At the heart of this site sat a leucine on one of the target's helices, ringed by hydrophobic side chains from an antibody Fv. The target was a RelE family toxin from a type II toxin-antitoxin system of Rhodoluna limnophila.

Here was the target: MPQYTVEYRASAQRALLTELPLKIALAAEAFINGPLRENPQRVGKKLGKEFSRLWSARLATYRIIYEIREEQIVIVVVDVRHRAHVYAARRITG

And here was the starting Fv: VH: QVQLKESGPGLVAPSQSLSITCTVSGLSLENLVINWVRQPPGKGLEWLGMILEDGYTSYNSTLKSRLSISKDNSKSQIFLKMNSLQTIDDARYYCVRLVLFGTFRLYWGQGTLVTVSA VL: QAVVTQESALTTSPGETVTLTCRSSTGAVAGGYIANWVQEKPDHLFTGLIGALGKRNPGVPARFSGSLIGDKAALTITGAQTEDEAIYFCALISQGSAVFGGGTKLTVL

This is the structural model for those sequences.
């Protein structure tokens, strides 16, 4: 079974290191390194519209926004943001 | 394998500026979070600041006015500048990689010794 | 600014279990900080041991474990070895900054 490596874009780095409540940042990292990494398609759902390459997984009132690069077996975590802001264009592009 | 190597001037006169370079090999800077840390002789460790992938920086609040961290992705280098050095700034300076993947783990360079000689 | 306090020195014997602690002046480590542990050996060789949530860095022996006990972070060495004689620092990371403790000198006799 392939085991994904994880990369973090600048928005995700800022969220996890400087912006999120610590409890959420730790929970997000545990989820990213566990369930998300093991089966990124199962634990999340594709976003729609102009964000169709991106996925969203739930973590309490927050969402982990990510891209799956299947050829490289890499998950790219783009952002961790409050569920109210999942479709906000700022900070998630691509 | 990712390696971090610091290089600096060795000796610096009081009141002058310090520049230290961290050269990263084995990986591009694209996803790296780099911290600067120093250890004065016979003392503990002091965190100086960090730089994120996009150039965002955060600094030790007590040293912030004298510090600047920057990077050059094309050369795989991260830079620490510190102004107005005094003998209290004698230390071994380290670049330290923070790996978010795998739960915020730290990987250390070998450090470079800086002495502020009167 | 937080002051991070560690025991200045501890002595143990090969095969014994020893626990080093790390405390913040501003509050409990749990819920306030990410705790990391780092080992310093001669000459100025620093090796990351434990990351967040008690996770060992790759290659770190299983006898090292990290945990949260009460208001402190803890590094436990279960079955200490003579090569574990070193200085151990904790780093408490929060909100884009970090503070190191003063270090614990562990002697293994």
């Amino acid at each position: 079974m392939p085991q994904y490596t994880v990369e973090y874009r600048a928005s995700a780095q800022r969220a996890l290191l400087t912006e999120l409540p610590l409890k959420i940042a730790l929970a997000a990292e545990a989820f990213i390194n566990g369930p998300l990494r093991e089966n990124p398609q199962r634990v999340g759902k594709k976003l729609g519209k102009e964000f169709s390459r991106l996925w969203s997984a739930r973590l309490a009132t927050y969402r982990i926004i990510y891209e799956i690069r299947e050829e490289q077996i890499v998950i790219v975590v783009v952002d961790v943001r409050h569920r109210a802001h999942v479709y906000a264009a700022r900070r998630i592009t691509g | 394998q990712v390696q971090l190597k610091e290089s600096g001037p060795g000796l610096v006169a009081p009141s002058q500026s310090l520049s230290i370079t961290c050269t990263v090999s084995g990986l591009s800077l694209e996803n790296l979070v780099i911290n600067w840390v120093r250890q004065p002789p016979g003392k503990g460790l002091e965190w100086l600041g960090m730089i994120l992938e996009d150039g965002y920086t955060s600094y030790n609040s007590t040293l912030k006015s004298r510090l600047s961290i920057s990077k050059d992705n094309s050369k795989s280098q991260i830079f620490l500048k510190m102004n107005s050095l005094q003998t209290i700034d004698d230390a071994r300076y380290y670049c330290v990689r923070l790996v978010l993947f795998g739960t915020f783990r730290l990987y250390w360079g070998q450090g470079t010794l800086v002495t502020v000689s009167a | 600014q937080a002051v991070v306090t560690q025991e200045s020195a501890l002595t143990t014997s090969p095969g014994e279990t020893v626990t080093l602690t790390c405390r913040s002046s501003t509050g409990a480590v749990a819920g306030g900080y990410i705790a990391n542990w780092v080992q310093e050996k001669p000459d100025h060789l620093f090796t990351g041991l434990i990351g967040a949530l008690g996770k060992r860095n790759p290659g770190v022996p299983a006898r090292f474990s990290g945990s949260l006990i009460g208001d402190k972070a803890a590094l436990t060495i279960t079955g200490a070895q003579t090569e574990d004689e070193a200085i151990y620092f904790c780093a408490l990371i929060s909100q884009g900054s970090a503070v190191f403790g003063g270090g614990t000198k562990l002697t293994v006799l």

Every structure and outcome was computed; nothing was measured. Numbering ran sequentially along each chain. I'll mark binder residues VH or VL, so unmarked ones, like that leucine, L17, are the target's. Each mutant was built on and compared with the best design so far, the reference, and only improvements were carried forward.

## Mutant 1

We began with VH L52Y and VH T103E. The leucine lay against Q13 and R14, the threonine against E29. After these changes, the binder was predicted to bind as before. The tyrosine also reached L17, and the glutamate hydrogen-bonded to N33 but sat near the like-charged E29, so gains and costs may have cancelled.

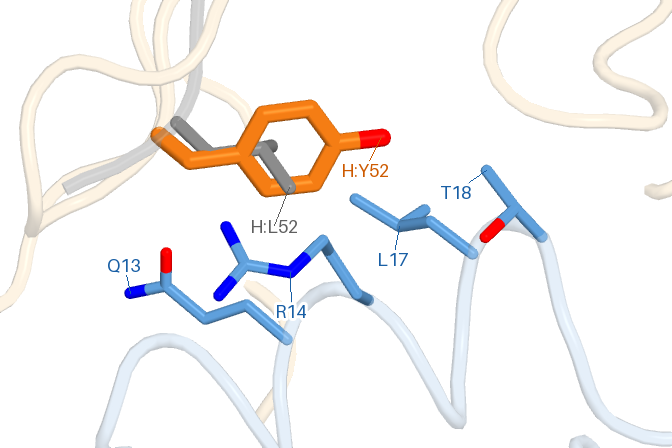
VH L52Y beside Q13, R14 and L17, with the old side chain gray, the new one orange and target residues blue. The close-ups each come from a single predicted structure, whose polar contacts are dashed; only those that persist from model to model count as bonds in the text.

## Mutant 2

Next came VH L52E, VH E53F, VH Y56D and VL Y33V. The old VH residues, all in CDR-H2, covered A10, Q13 and R14, while VL Y33 grazed L22. With these installed, the Fv was expected to prove a far inferior binder. It could not be placed reliably on the target, so contacts offered no explanation.

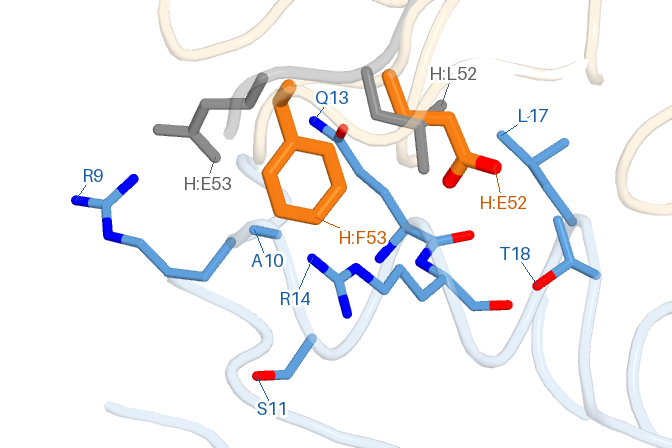
VH E53F and VH L52E, overlaid on the reference pose near A10, Q13 and R14.

## Mutant 3

VL G31N replaced a CDR-L1 glycine that brushed L22. Predicted affinity stayed flat. The asparagine merely skimmed K23, probably too lightly to matter.

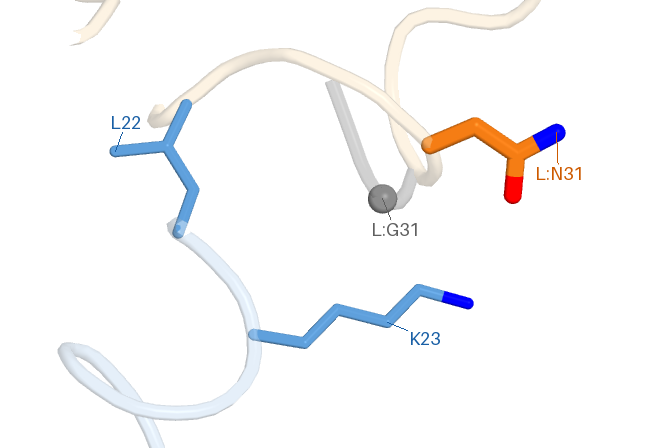
VL G31N near L22 and K23.

## Mutant 4

This one combined VH E30Y, VL I34W, VL L53V and VL Q95N. VH E30 had no lasting contact, VL I34 touched L22 and L26, VL L53 touched L26, and VL Q95 hydrogen-bonded to the L20 backbone. After these changes, modelled binding was much as before. The tryptophan extended to A25 and E29, perhaps offsetting the lost VL L53 contact and several lost hydrogen bonds.

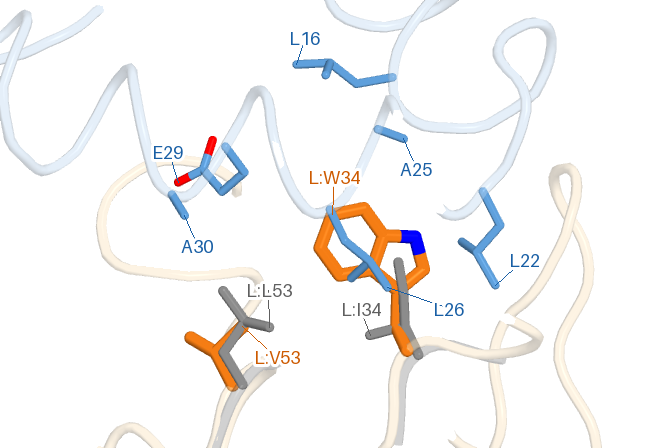
VL I34W and VL L53V facing L22, A25, L26 and E29.

## Mutant 5

VH D54N altered an aspartate that touched A10 and formed a salt bridge with R14, and VH L98Y a leucine resting on L17. With both installed, the prediction was a much poorer binder. The neutral asparagine lost the salt bridge, while the tyrosine stayed on L17. The missing charge or the added bulk could each have been responsible.

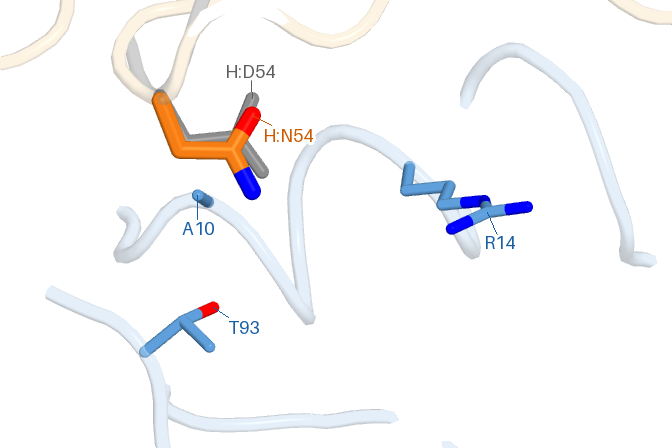
VH D54N beside A10 and R14.

## Mutant 6

Here we had VH L52V, VH L100Q, VL Y33N and VL I34V. VH L52 touched Q13 and R14, VH L100 nestled against Y8, Q13 and L17, and the VL pair bordered L22, with VL I34 also on L26. Afterwards, the binder was predicted to bind more loosely. The shorter valines lost R14 and L22 respectively, and the glutamine put a polar group among the leucine's largely hydrophobic neighbours. Any of these might have contributed.

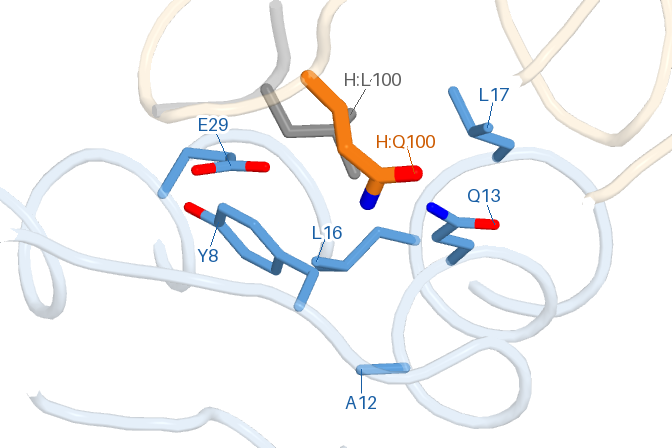
VH L100Q among Y8, Q13, L16 and L17.

## Mutant 7

VH F101S removed a CDR-H3 ring that lay across T5, V6 and R37. Computed affinity came back level. The serine only grazed the target, and VH G102 lost its backbone hydrogen bond to E29. For all its contacts, the ring was apparently dispensable.

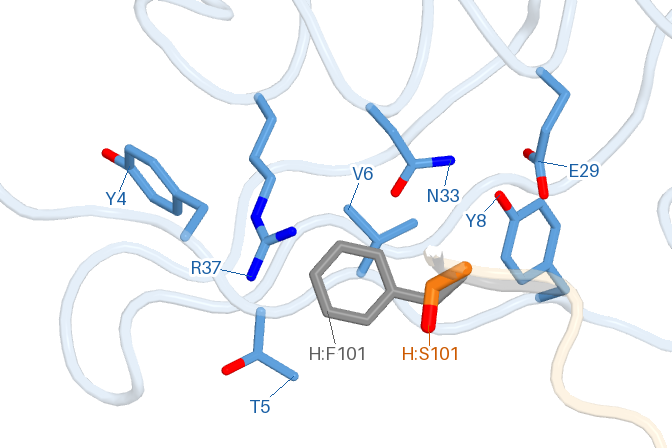
VH F101S near T5, V6, Y8 and R37.

## Mutant 8

VH Y56F took the hydroxyl off a tyrosine leaning on R14. With it installed, the Fv was expected to be an equivalent binder. Phenylalanine leaned on R14 too, suggesting that the hydroxyl added little.

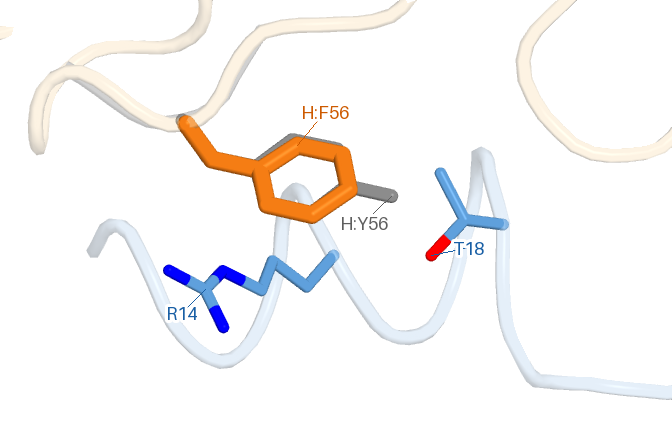
VH Y56F beside R14 and T18.

## Mutant 9

Then came VH F101G, VH G102N, VL K55R and VL Q95V. VH F101 covered T5, V6 and R37, the VH G102 backbone bonded to E29, VL K55 had no stable partner, and VL Q95 bonded to L20. After these changes, predicted binding was about the same. The new glycine took over the backbone bond to E29, the asparagine met N33 and the valine met T18, plausibly an even trade.

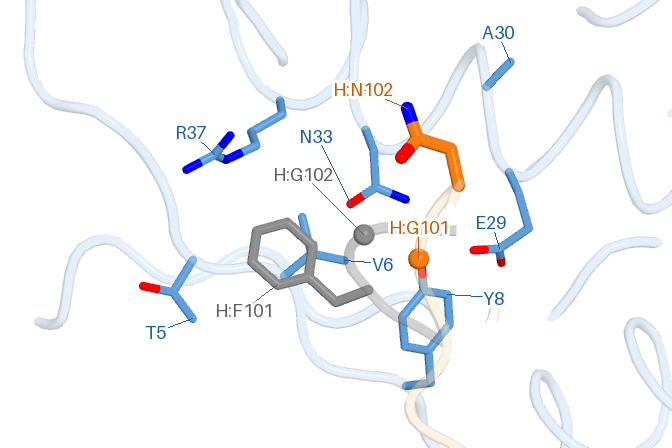
VH F101G and VH G102N near V6, E29 and N33.

## Mutant 10

VH L52R and VH E53K changed residues covering A10, Q13 and R14. Alongside them, VH F101Y changed the ring by V6, and VH F104W the ring on L17 and E29. With all four installed, the Fv was modelled as an inferior binder. The tryptophan added L16, but VH D54 lost its salt bridge to R14 and VH Y56 its packing there. Positive charges near that arginine may have unsettled CDR-H2, though no change was tested alone.

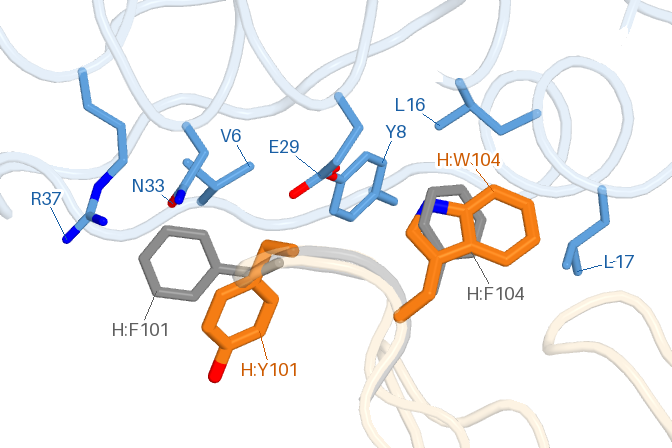
VH F101Y and VH F104W with V6, Y8, L16, L17 and E29.

## Mutant 11

VH F101L and VH F104N removed both of those rings, one from V6 and its neighbours, the other from L17 and E29. After this pair, the binder was expected to hold more loosely. The new leucine moved toward L16 and L17, the asparagine was left brushing V6, and VH L98 lost L17. Since other replacements of VH F101 had been tolerated, I suspected the loss of VH F104.

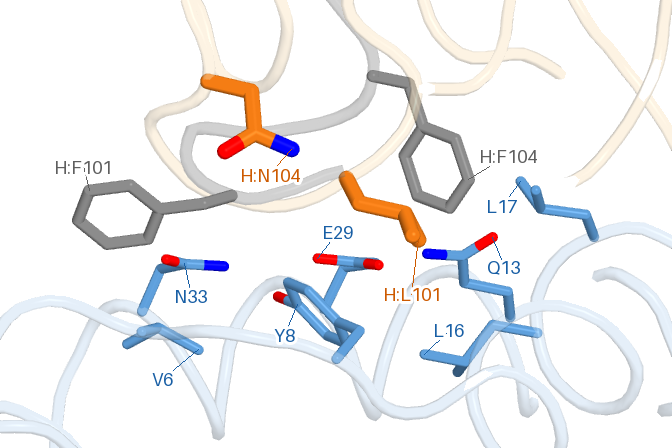
VH F101L and VH F104N around Y8, L16, L17 and E29.

## Mutant 12

VH T103G stripped the side chain from a CDR-H3 threonine that pressed against E29 and bonded to it through the backbone. Predicted affinity went up, and this mutant became the reference. The backbone bond survived, and nothing new appeared to explain the gain. Perhaps glycine relieved crowding or let the loop turn more easily.

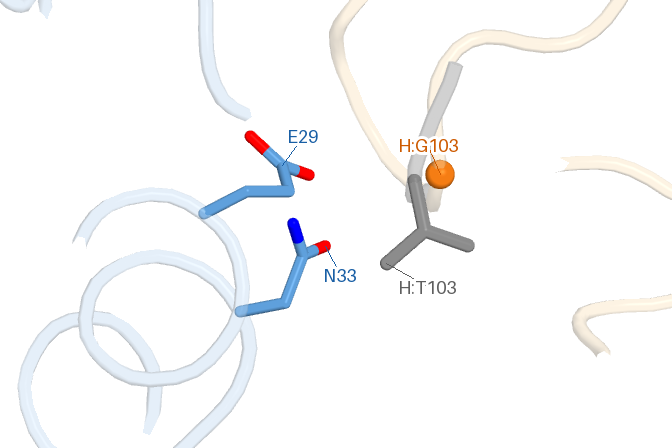
VH T103G beside E29 and N33.

## Mutant 13

VH L100W enlarged a leucine now seated among Y8, Q13, L16 and L17. With tryptophan installed, the prediction was a far weaker binder. The ring kept those neighbours, but VH L98 lost L17, VH L52 lost Q13, and VH E53 lost its hydrogen bond to A10. Despite some new packing elsewhere, it seemed too large for this spot.

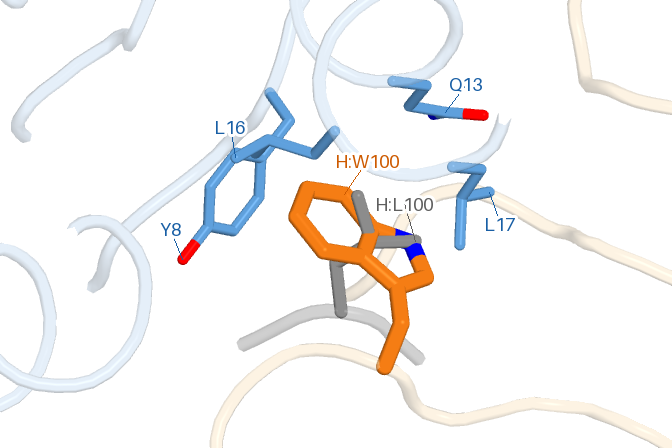
VH L100W among Y8, Q13, L16 and L17.

## Mutant 14

VH F101S returned, now with VL L53R in CDR-L2. The phenylalanine still covered T5, V6 and R37, while the leucine here touched A30. Computed affinity rose, and both changes entered the reference. The serine hydrogen-bonded to Y8, and the arginine kept A30 while forming a salt bridge with E29. The serine alone had been neutral, which pointed toward the arginine, although that test preceded VH T103G.

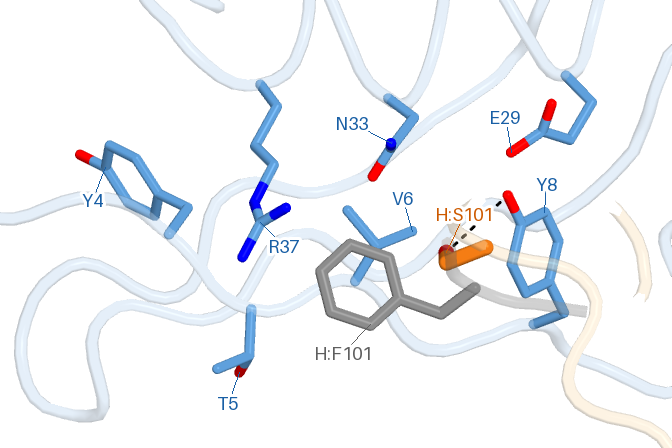
VH F101S with T5, V6, Y8 and R37.

## Mutant 15

Next were VH Y56N, VL Y33Q, VL R53G and VL G96R. In that order, the old residues leaned on R14, grazed L22, bridged to E29 and bonded backbone to backbone with L17. After these changes, the binder was predicted to bind far more loosely. The new arginine kept the L17 bond and reached T18, and the glutamine met L22. Losing the ring on R14 and the arginine on E29 were plausible costs, even though VL K55 picked up a salt bridge to E29.

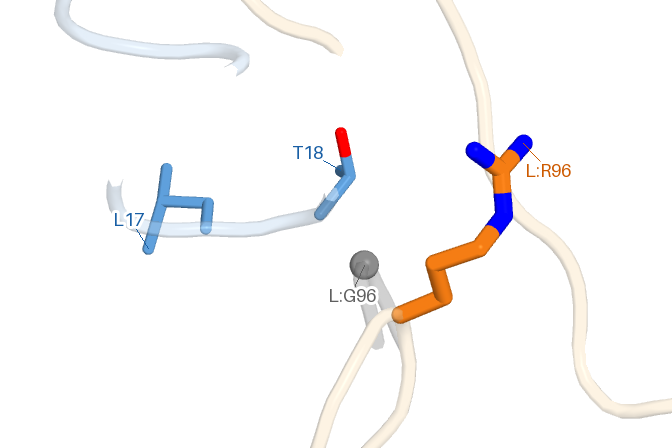
VL G96R beside L17 and T18.

## Mutant 16

VH G102N replaced a glycine whose backbone bonded to E29, and VL A28S an alanine with no lasting contact. With both installed, the Fv was expected to prove a comparable binder. The asparagine kept that bond, which needed no side chain. Elsewhere, a new salt bridge from VH E53 to R9 may have balanced the lost bond from VH S101 to Y8.

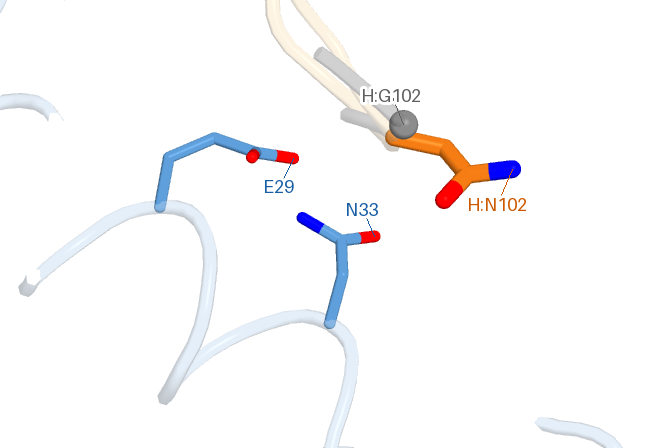
VH G102N near E29 and N33.

## Mutant 17

This mutant carried VH L32Q, VH S101N, VL G31E and VL Q95I. The serine hydrogen-bonded to Y8, while VH L32 only skimmed Q13, VL G31 brushed L22, and VL Q95 by now just grazed L17 and T18. Modelled affinity moved up, and all four joined the reference. The asparagine hydrogen-bonded to Y8, N33 and the V6 backbone, the glutamate formed a salt bridge with K23, and the isoleucine settled against T18 and L22. VH Q32 stayed peripheral. The new contacts all looked helpful, but none was isolated.

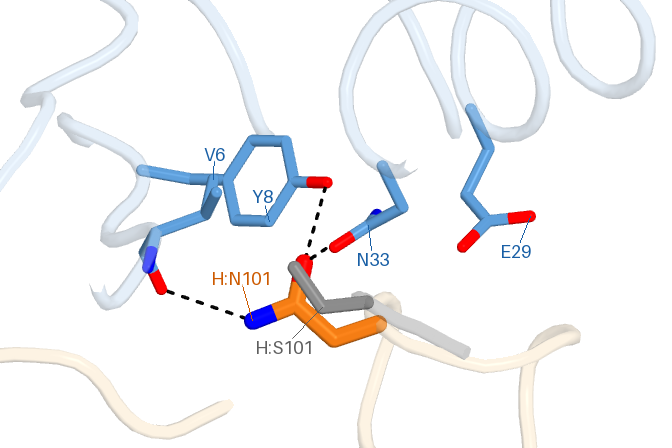
VH S101N among V6, Y8, E29 and N33.

## Mutant 18

VH N31G trimmed a CDR-H1 asparagine that touched E7 and bonded through its backbone to Q13. Predicted affinity held steady. Glycine kept the backbone bond, so the lost E7 contact probably mattered little.

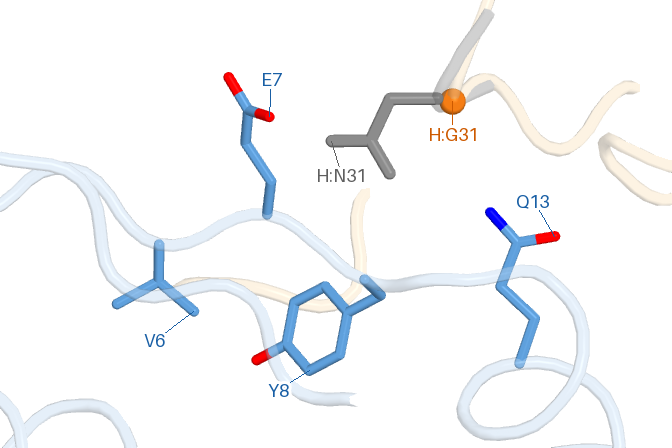
VH N31G near E7 and Q13.

## What the predictions favored

The best design overall was mutant 17, predicted to bind far better than the start. It carried VH L32Q, VH F101N, VH T103G, VL G31E, VL L53R and VL Q95I.

Here was its sequence: VH: QVQLKESGPGLVAPSQSLSITCTVSGLSLENQVINWVRQPPGKGLEWLGMILEDGYTSYNSTLKSRLSISKDNSKSQIFLKMNSLQTIDDARYYCVRLVLNGGFRLYWGQGTLVTVSA VL: QAVVTQESALTTSPGETVTLTCRSSTGAVAEGYIANWVQEKPDHLFTGLIGARGKRNPGVPARFSGSLIGDKAALTITGAQTEDEAIYFCALISIGSAVFGGGTKLTVL

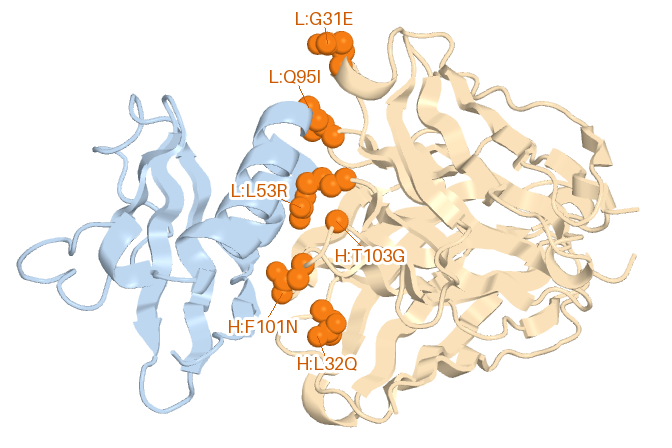
The final complex, with the target pale blue, the binder pale orange and side chains that differ from the start as orange spheres.

So what did this target want? The predictions favored a snug hydrophobic centre around L17, built from VH V33, VH L98, VH L100 and the aromatic VH F104, with isoleucines at VL 34 and VL 95 beside L22. Around it they favored complementary charges: VH D54 for R14, VL R53 for E29 and VL E31 for K23. In CDR-H3, they favored glycine at VH 103, and the best designs had a small hydrogen-bonding side chain at VH 101.

The clearest thing to avoid was tryptophan's bulk at VH 100. Like most of the preferences, the other warnings came from combined changes and were less certain: predicted binding fell when polar residues entered the hydrophobic centre, and when R14 lost its acidic partner at VH 54 or its aromatic neighbour at VH 56.